Minibinder design against a Thermoproteota CoA pyrophosphatase

The target is a CoA pyrophosphatase from a Thermoproteota archaeon, possibly one domain of it: MKRRAAVAVVLKDIGDLEILLVKRKERQQDPWSGQVAFPGGIQKGQEYLLQTAIRETKEETGISLSIEDVVGSLTPTFPKNDPRIEVIPFVFFLSKEPKSKPGDEIELCKWVSIKELLSNKRDFKLPDDRTVPAFILENLVVWGMTYGILLDLFEFLGDLKIQI

The starting design is an 85-residue minibinder: MSIREAFLERLLELLRRGLPVLRRAAEERARGEYTPERASIVLEFGGRAFEFPPPASFSGPELERVIAHYEREIERVARALREAR

The predicted pose of the binder on its target:
Amino acid sequence: MKRRAAVAVVLKDIGDLEILLVKRKERQQDPWSGQVAFPGGIQKGQEYLLQTAIRETKEETGISLSIEDVVGSLTPTFPKNDPRIEVIPFVFFLSKEPKSKPGDEIELCKWVSIKELLSNKRDFKLPDDRTVPAFILENLVVWGMTYGILLDLFEFLGDLKIQI
Amino acid sequence: MSIREAFLERLLELLRRGLPVLRRAAEERARGEYTPERASIVLEFGGRAFEFPPPASFSGPELERVIAHYEREIERVARALREAR
Repeated sequence: MKRRAAVAVVLKDIGDLEILLVKRKERQQDPWSGQVAFPGGIQKGQEYLLQTAIRETKEETGISLSIEDVVGSLTPTFPKNDPRIEVIPFVFFLSKEPKSKPGDEIELCKWVSIKELLSNKRDFKLPDDRTVPAFILENLVVWGMTYGILLDLFEFLGDLKIQI
Repeated sequence: MSIREAFLERLLELLRRGLPVLRRAAEERARGEYTPERASIVLEFGGRAFEFPPPASFSGPELERVIAHYEREIERVARALREAR
């Protein structure tokens, strides 16, 4: 039985175009902890998936998204390590600077410029010695499903000849 | 064209394409003629799909708020593009 999840791809344009990412707290003895992700989580109860994205973003970042901030969703994706979970990425666009505060399981919330991400694309070696494509910033390594969602977003923009 | 300009142009296109769909759904609801459909608008640019939220996922008052927000954002984004050019 598939479980459904939503993530919030939150963009703002205040001088520069930025995307919200979170870094989850690291756990001792788990070299896979501390992953960078979009805010999000598993659907609960009778809520719609859009409500999942809004709820989880509030819990994880303190940001109160509204349904009117939504502009659409990207193609559903599946984490390789758990393909039973269908993840819907909802795209939100904010015209005001929100206040944020990391939730209990979140090390930090960061607005990252799209320009900075595109300038820092390179291979990254995982703890199990695999090499994967990533965006590598000062304290953030973006790989896996989050990387794939970012590529989907950027390729969606690609018909406008965006330089990489 | 800067990355920001390209994104704003795409965003403006999405808002402009989505607004008539939302308005039609609101009008159909007001006449008691709305038939919920599973289908959503899928925008295909560069071989990628961008699925627009189906109107059935909003309550009537929520749909009206989304429409009003789209109208304001279209104006704001268009202005931001003019200023960037």

The site combines a largely hydrophobic patch on the target (L17, V71, F93, F156, L157), an exposed strand around S73 and an acidic rim (D13, E68, D152, E155). The binder's first helix covers the patch, its second strand pairs with the target's strand, and a loop and second helix reach target I67 to V70. All structures and binding outcomes here are computed, not measured. Each round alters the parent sequence, the best design up to that point.

Round 1. With I3T in place, the binder is predicted to underperform the parent sequence. I3, near the start of the first helix, lies against target K115 and I162, whereas threonine only grazes target I114 and L118. A smaller, more polar side chain probably covers this edge less well. The change is dropped.

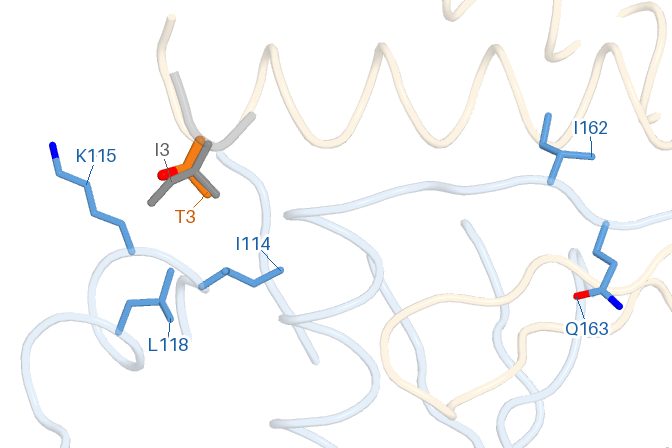
I3T beside target I114, K115, L118 and I162, with the old side chain gray, the new one orange and the target's residues blue. The close-ups each come from a single predicted structure, whose polar contacts are dashed; the text follows the consensus of the predictions, so the two can differ.

Round 2. Predicted binding, given L8F and R48N, stays about level. In the first helix, F8 settles against target D13 and F93, which leucine hardly reaches. On the second strand, N48 trades salt bridges with target D152 and E155 for a hydrogen bond to E155. A gain may offset a loss, or neither may matter much. The parent sequence stands.

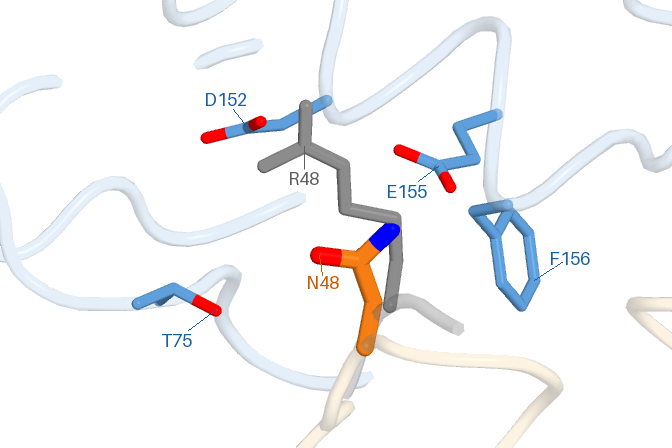
R48N with target T75, D152, E155 and F156.

Round 3. L8Y, E51D and E73Q: a better binder, by prediction. Y8 lays its ring on target F93 and hydrogen-bonds to target D13, suiting a spot where hydrophobic surface meets charge. D51 keeps the main-chain pairing with target S73, and Q73, in the second helix, remains peripheral. Tyrosine offers the clearest explanation, though it is not tested alone. All three changes enter the parent sequence.

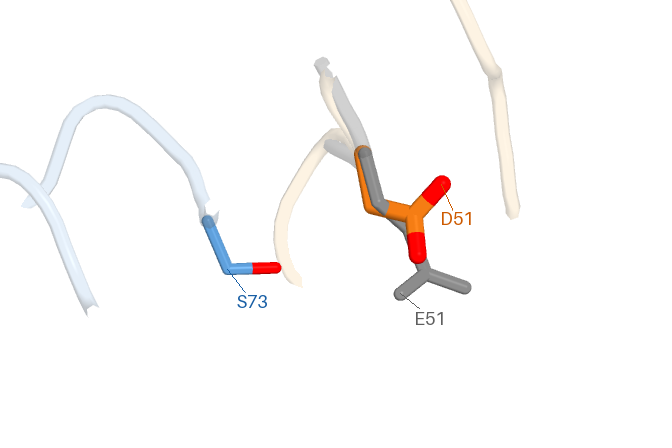
E51D beside target S73.

Round 4. With E62L, the binder is expected to fall behind the parent sequence. Either side chain at this second-helix position touches target I67, so leucine finds no new partner. Elsewhere, hydrogen bonds from binder S57 to target Q51 and from binder Y70 to the backbone of target V70 disappear, suggesting that this flank sits less well. E62 stays.

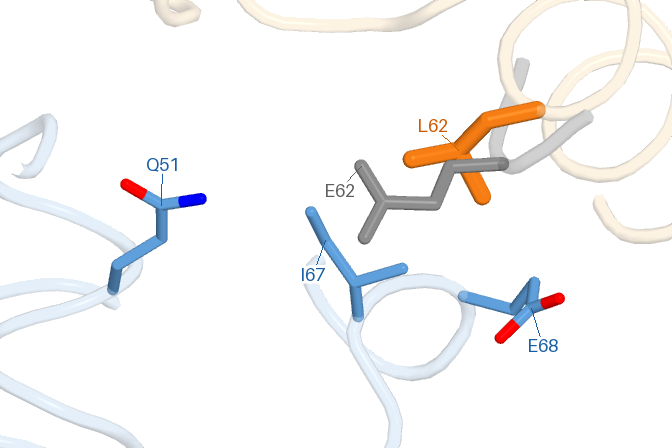
E62L with target Q51, I67 and E68.

Round 5. Modelled binding, given I3A and P53R, drops. Alanine gives up isoleucine's hold on target I114 and K115, echoing round 1. In the loop, P53 rests on target V70, V71 and G72, while arginine finds no lasting partner, and binder A56 and S57 lose hydrogen bonds to target Y48 and Q51. Either change could be responsible, and neither is kept.

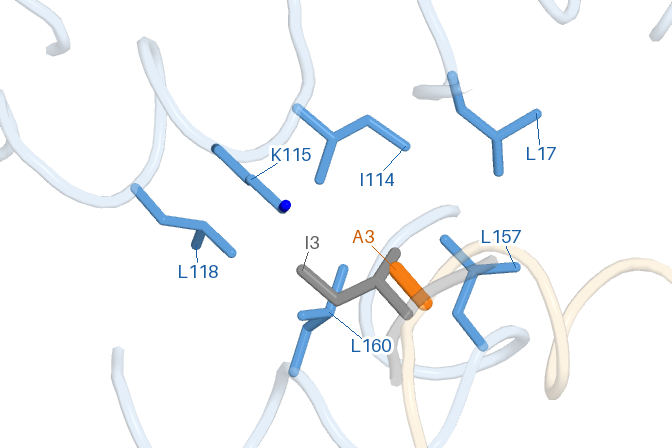
I3A with target L17, I114, K115, L118 and L157.

Round 6. R10H, R48K and R65E: a worse binder in the prediction. In the first helix, H10 retains target F156 and adds L160. K48 meets target T75 instead of bridging to D152 and E155. In the second helix, E65 replaces a salt bridge to target E68 with a like charge. The binder shifts position, plausibly because it loses charge pairing on both flanks. The set is discarded.

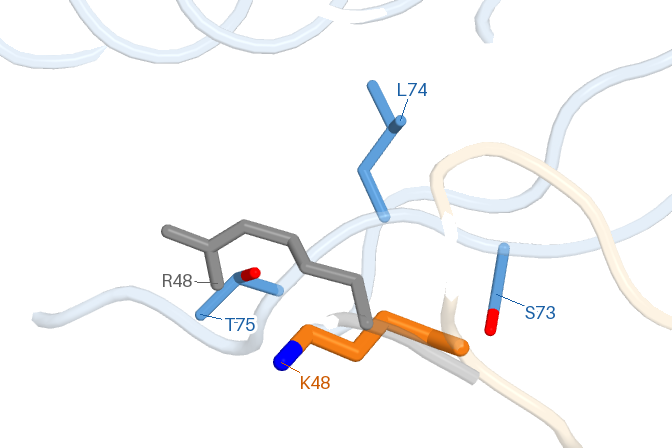
R48K near target S73, L74 and T75, with the old binder laid onto the new pose.

Round 7. With F45Y and A49S in place, the binder is predicted to outbind the parent sequence. On the first strand, Y45 keeps phenylalanine's contacts with target E155 and F156 and extends to D152, where a hydroxyl suits the acidic surroundings. On the second strand, S49 retains a hydrogen bond from its backbone to target T75 but loses the backbone-to-backbone one. Their separate effects are unknown, and both are carried forward.

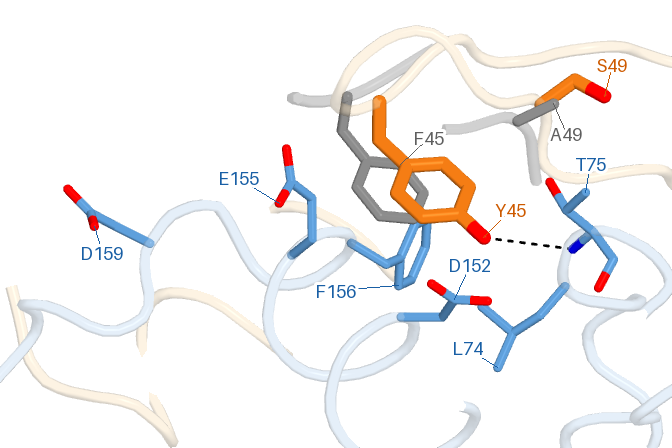
F45Y and A49S with target T75, D152, E155 and F156.

Round 8. Computed binding, given F7G and S49D, drops sharply, and the binder can no longer be placed reliably. F7 had filled the patch formed by target L11, L17, F93 and L157. Glycine removes that side chain and tends to destabilize helices, while D49 brings negative charge near the acidic rim. Either could contribute, and the parent sequence is retained.

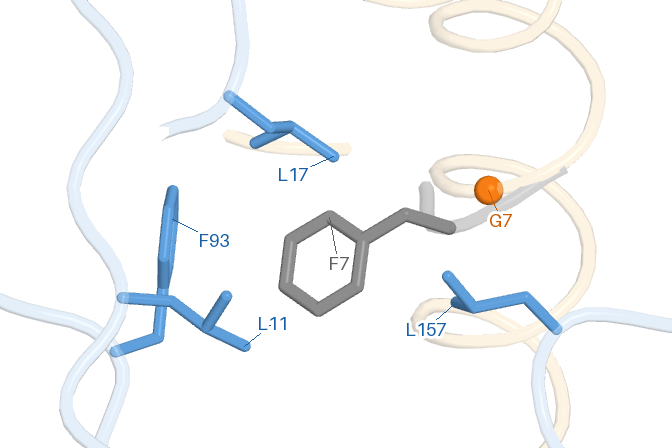
F7G with target L11, L17, F93 and L157, the variant laid onto the earlier design's pose.

Round 9. P53G: a weaker predicted binder. Proline's contacts with target V70 and G72 vanish, and nearby binder A56 and F58 lose their links to target Y48 and V70. As arginine also accompanies a loss here, proline probably supplies both a compact contact and a loop shape that positions its neighbours. P53 stays.

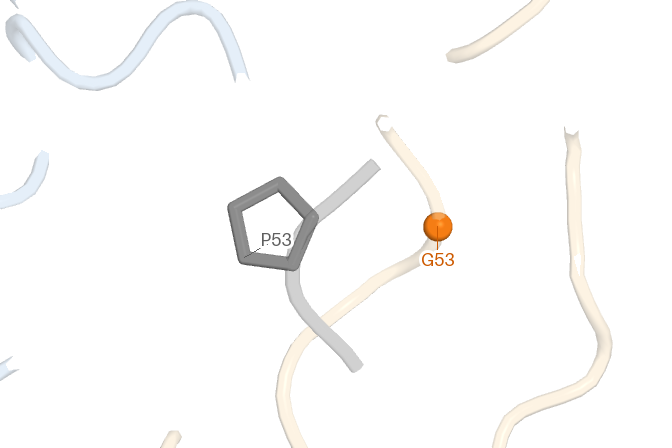
P53G, with the old binder laid onto the new pose and no target residue close enough to be drawn.

Round 10. With F7I, the binder is predicted to surpass the parent sequence. Isoleucine keeps target L17 and L157, gives up target L11 and F93, and reaches L160. Binder Y8 and R10 gain contacts with target D13 and L157, respectively. The branched side chain may let the helix sit more snugly than the ring does. F7I joins the parent sequence.

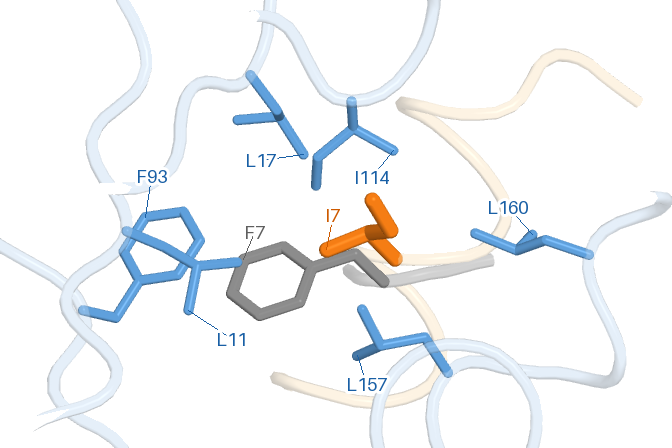
F7I with target L11, L17, F93, L157 and L160.

Round 11. Predicted binding, given R4S, I7L and R10H, falls steeply, leaving no dependable placement of the binder. Serine cannot make the salt bridge from binder R4 to target D13. Leucine reshapes the contact with target L17, L157 and L160, and histidine may not reach the backbone of target F156 as R10 does. With three first-helix contacts altered together, the cause is unresolved. None is kept.

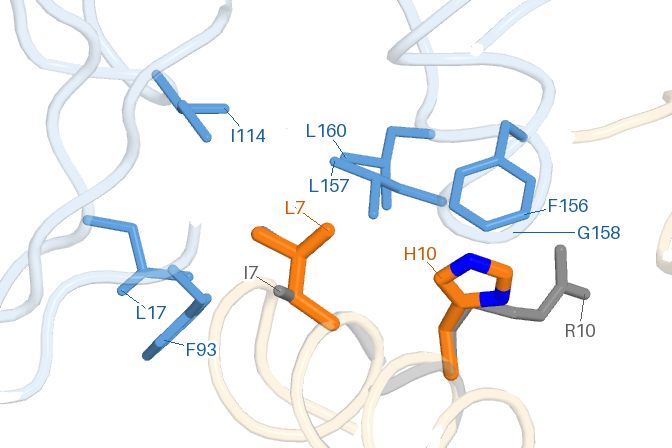
I7L and R10H with target L17, F156, L157 and L160, the variant laid onto the earlier design's pose.

Round 12. S57L: a worse binder, as modelled. This loop serine touches target Y48 and hydrogen-bonds through its backbone to target Q51. Leucine keeps Y48 and adds target L50, but the hydrogen bond goes and binder F58 loses its own contact with L50. The extra bulk seems to displace a neighbour, so S57 stays.

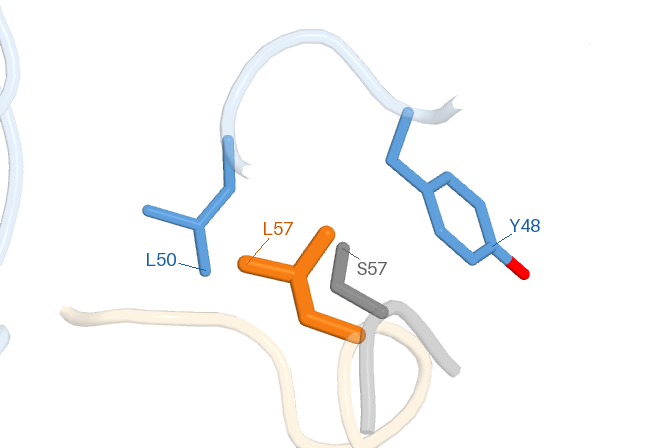
S57L with target Y48 and L50.

Round 13. With R4K, R10W and F50I in place, the binder is predicted to trail the parent sequence badly. K4 preserves the salt bridge to target D13. W10 spreads over more hydrophobic surface but forfeits the hydrogen bond to target F156's backbone. On the second strand, F50 spans target V71 to L74, V91 and F156, and isoleucine lets go of V71, G72 and V91. Poorer filling there is a plausible cause. The changes are dropped.

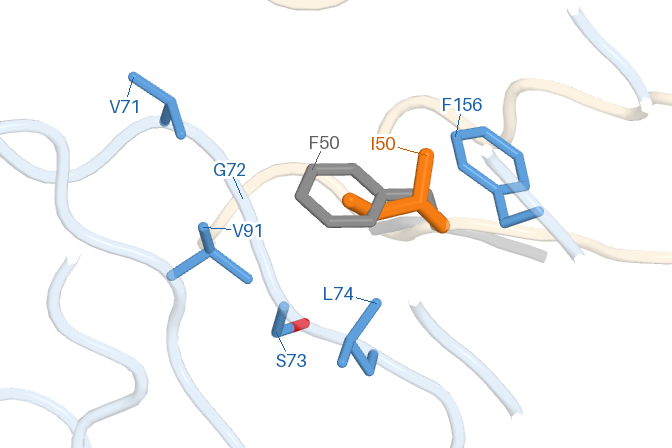
F50I with target V71 to L74, V91 and F156.

Round 14. Expected binding, given Y8I, R10Q and F50L, drops heavily. I8 still touches target D13 and F93 but cannot hydrogen-bond through its side chain. Q10 moves from target F156 and L157 to L160 and K161. L50 in the binder loses target V71, L74 and V91, again suggesting that an aliphatic side chain underfills the ring's space. The parent sequence is unchanged.

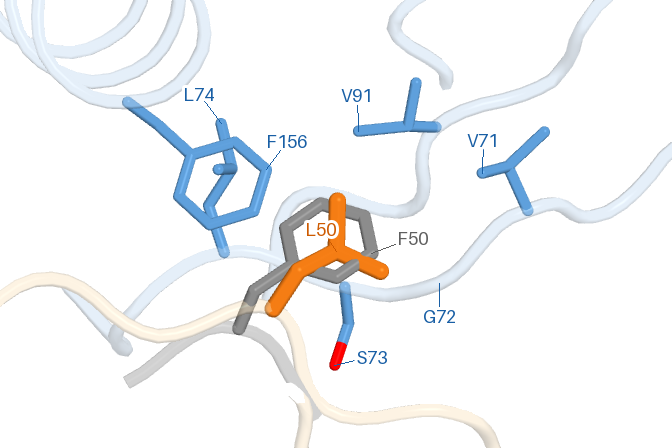
F50L with target V71 to L74, V91 and F156.

Round 15. L14I, F50Y and D51S: a much worse binder, by prediction. I14, in the first helix, keeps target V71 and F156, and S51 keeps the pairing with target S73. Y50 hydrogen-bonds to the backbone of target V71 and G72 but loses L74 and V91. The hydroxyl may pull the ring from its hydrophobic seat, although the change is not isolated. All three are set aside.

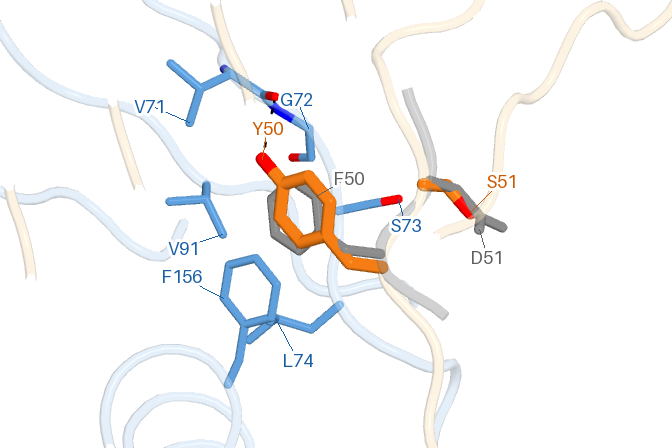
F50Y and D51S with target V71 to L74, V91 and F156.

Round 16. With A6I, L14V and L15Y, the binder is predicted to outperform the parent sequence. All lie in the first helix. I6 rests on target G158 and L160, where alanine makes only glancing contact. V14 keeps target V71 and F156, Y15 brushes V71 and F93, and binder L11 regains V71. Fuller coverage of the patch may explain the gain, and the three become part of the parent sequence.

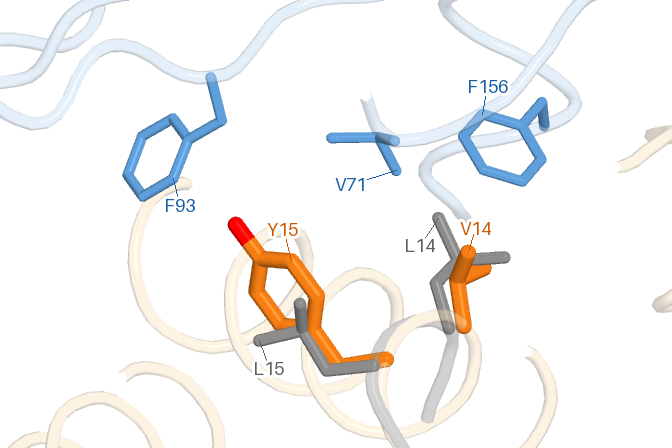
L14V and L15Y with target V71, F93 and F156.

Round 17. Modelled binding, given S49D, F50H and H69N, drops sharply. D49 loses the hydrogen bond to target T75, and the more polar H50 holds none of phenylalanine's contacts, so the second strand seems to disengage. In the second helix, N69 stays against target E68, hydrogen-bonding to its backbone instead of to D69. None is adopted.

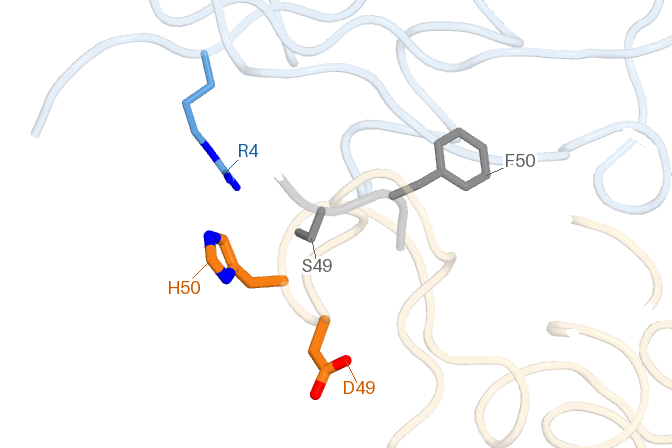
F50H and S49D with target R4, the old binder laid onto the new pose.

Round 18. Y45K, P53F and E62V: a far weaker predicted binder. Despite its complementary charge, K45 only skims target E155 and F156 and loses tyrosine's hydrogen bond to D152. F53 touches target V70 instead of L50 and F90, where proline now sits, and binder A56 and S57 lose links to target Y48 and Q51. V62 scarcely reaches target I67. The losses are widespread, and the changes are dropped.

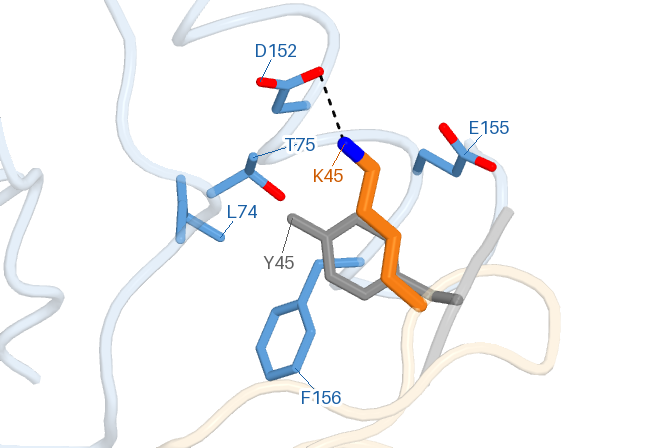
Y45K with target T75, D152, E155 and F156.

The best design is that of round 16, carrying A6I, F7I, L8Y, L14V, L15Y, F45Y, A49S, E51D and E73Q. It is predicted to bind far better than the start, with a confidently modelled interface: MSIREIIYERLLEVYRRGLPVLRRAAEERARGEYTPERASIVLEYGGRSFDFPPPASFSGPELERVIAHYERQIERVARALREAR

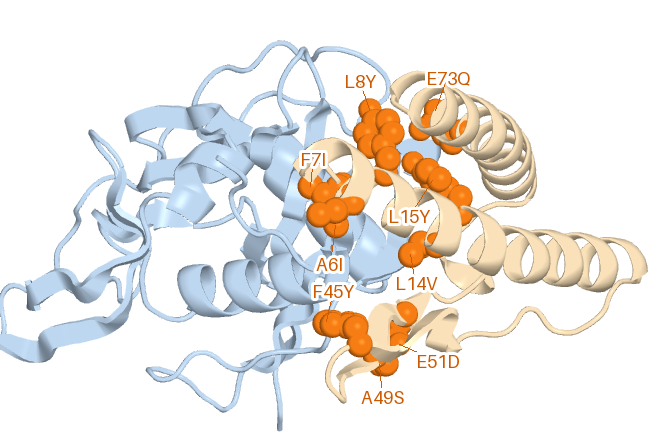
The final complex, with the target pale blue, the binder pale orange and side chains that differ from the start as orange spheres.

The predictions favor a first helix that covers the target's hydrophobic patch with binder I3, I6, I7, L11 and V14. Isoleucine at 7 is the one individually demonstrated gain in the models, and smaller side chains at 3 fare worse. On the second strand they favor F50 against target V71 to L74, V91 and F156, beside main-chain pairing from position 51 to target S73. Every replacement of F50 accompanies a large predicted loss, though always with other changes.

At the rim, the favored design uses tyrosines at binder 8 and 45 to join ring contact with hydrogen bonds to target D13 and D152. Binder R4 pairs with target D13, R65 with E68 and R48 with D152 and E155, although R48 can be replaced alongside L8F at little predicted cost. Binder R10 bonds to the backbone of target F156, and every set that replaces it fares worse.

In and after the loop, the predictions favor keeping binder P53, S57 and E62. They argue against leucine at 57 or 62 and, less certainly, against glycine at 7, lysine at 45 and acidic residues at 49 or 65.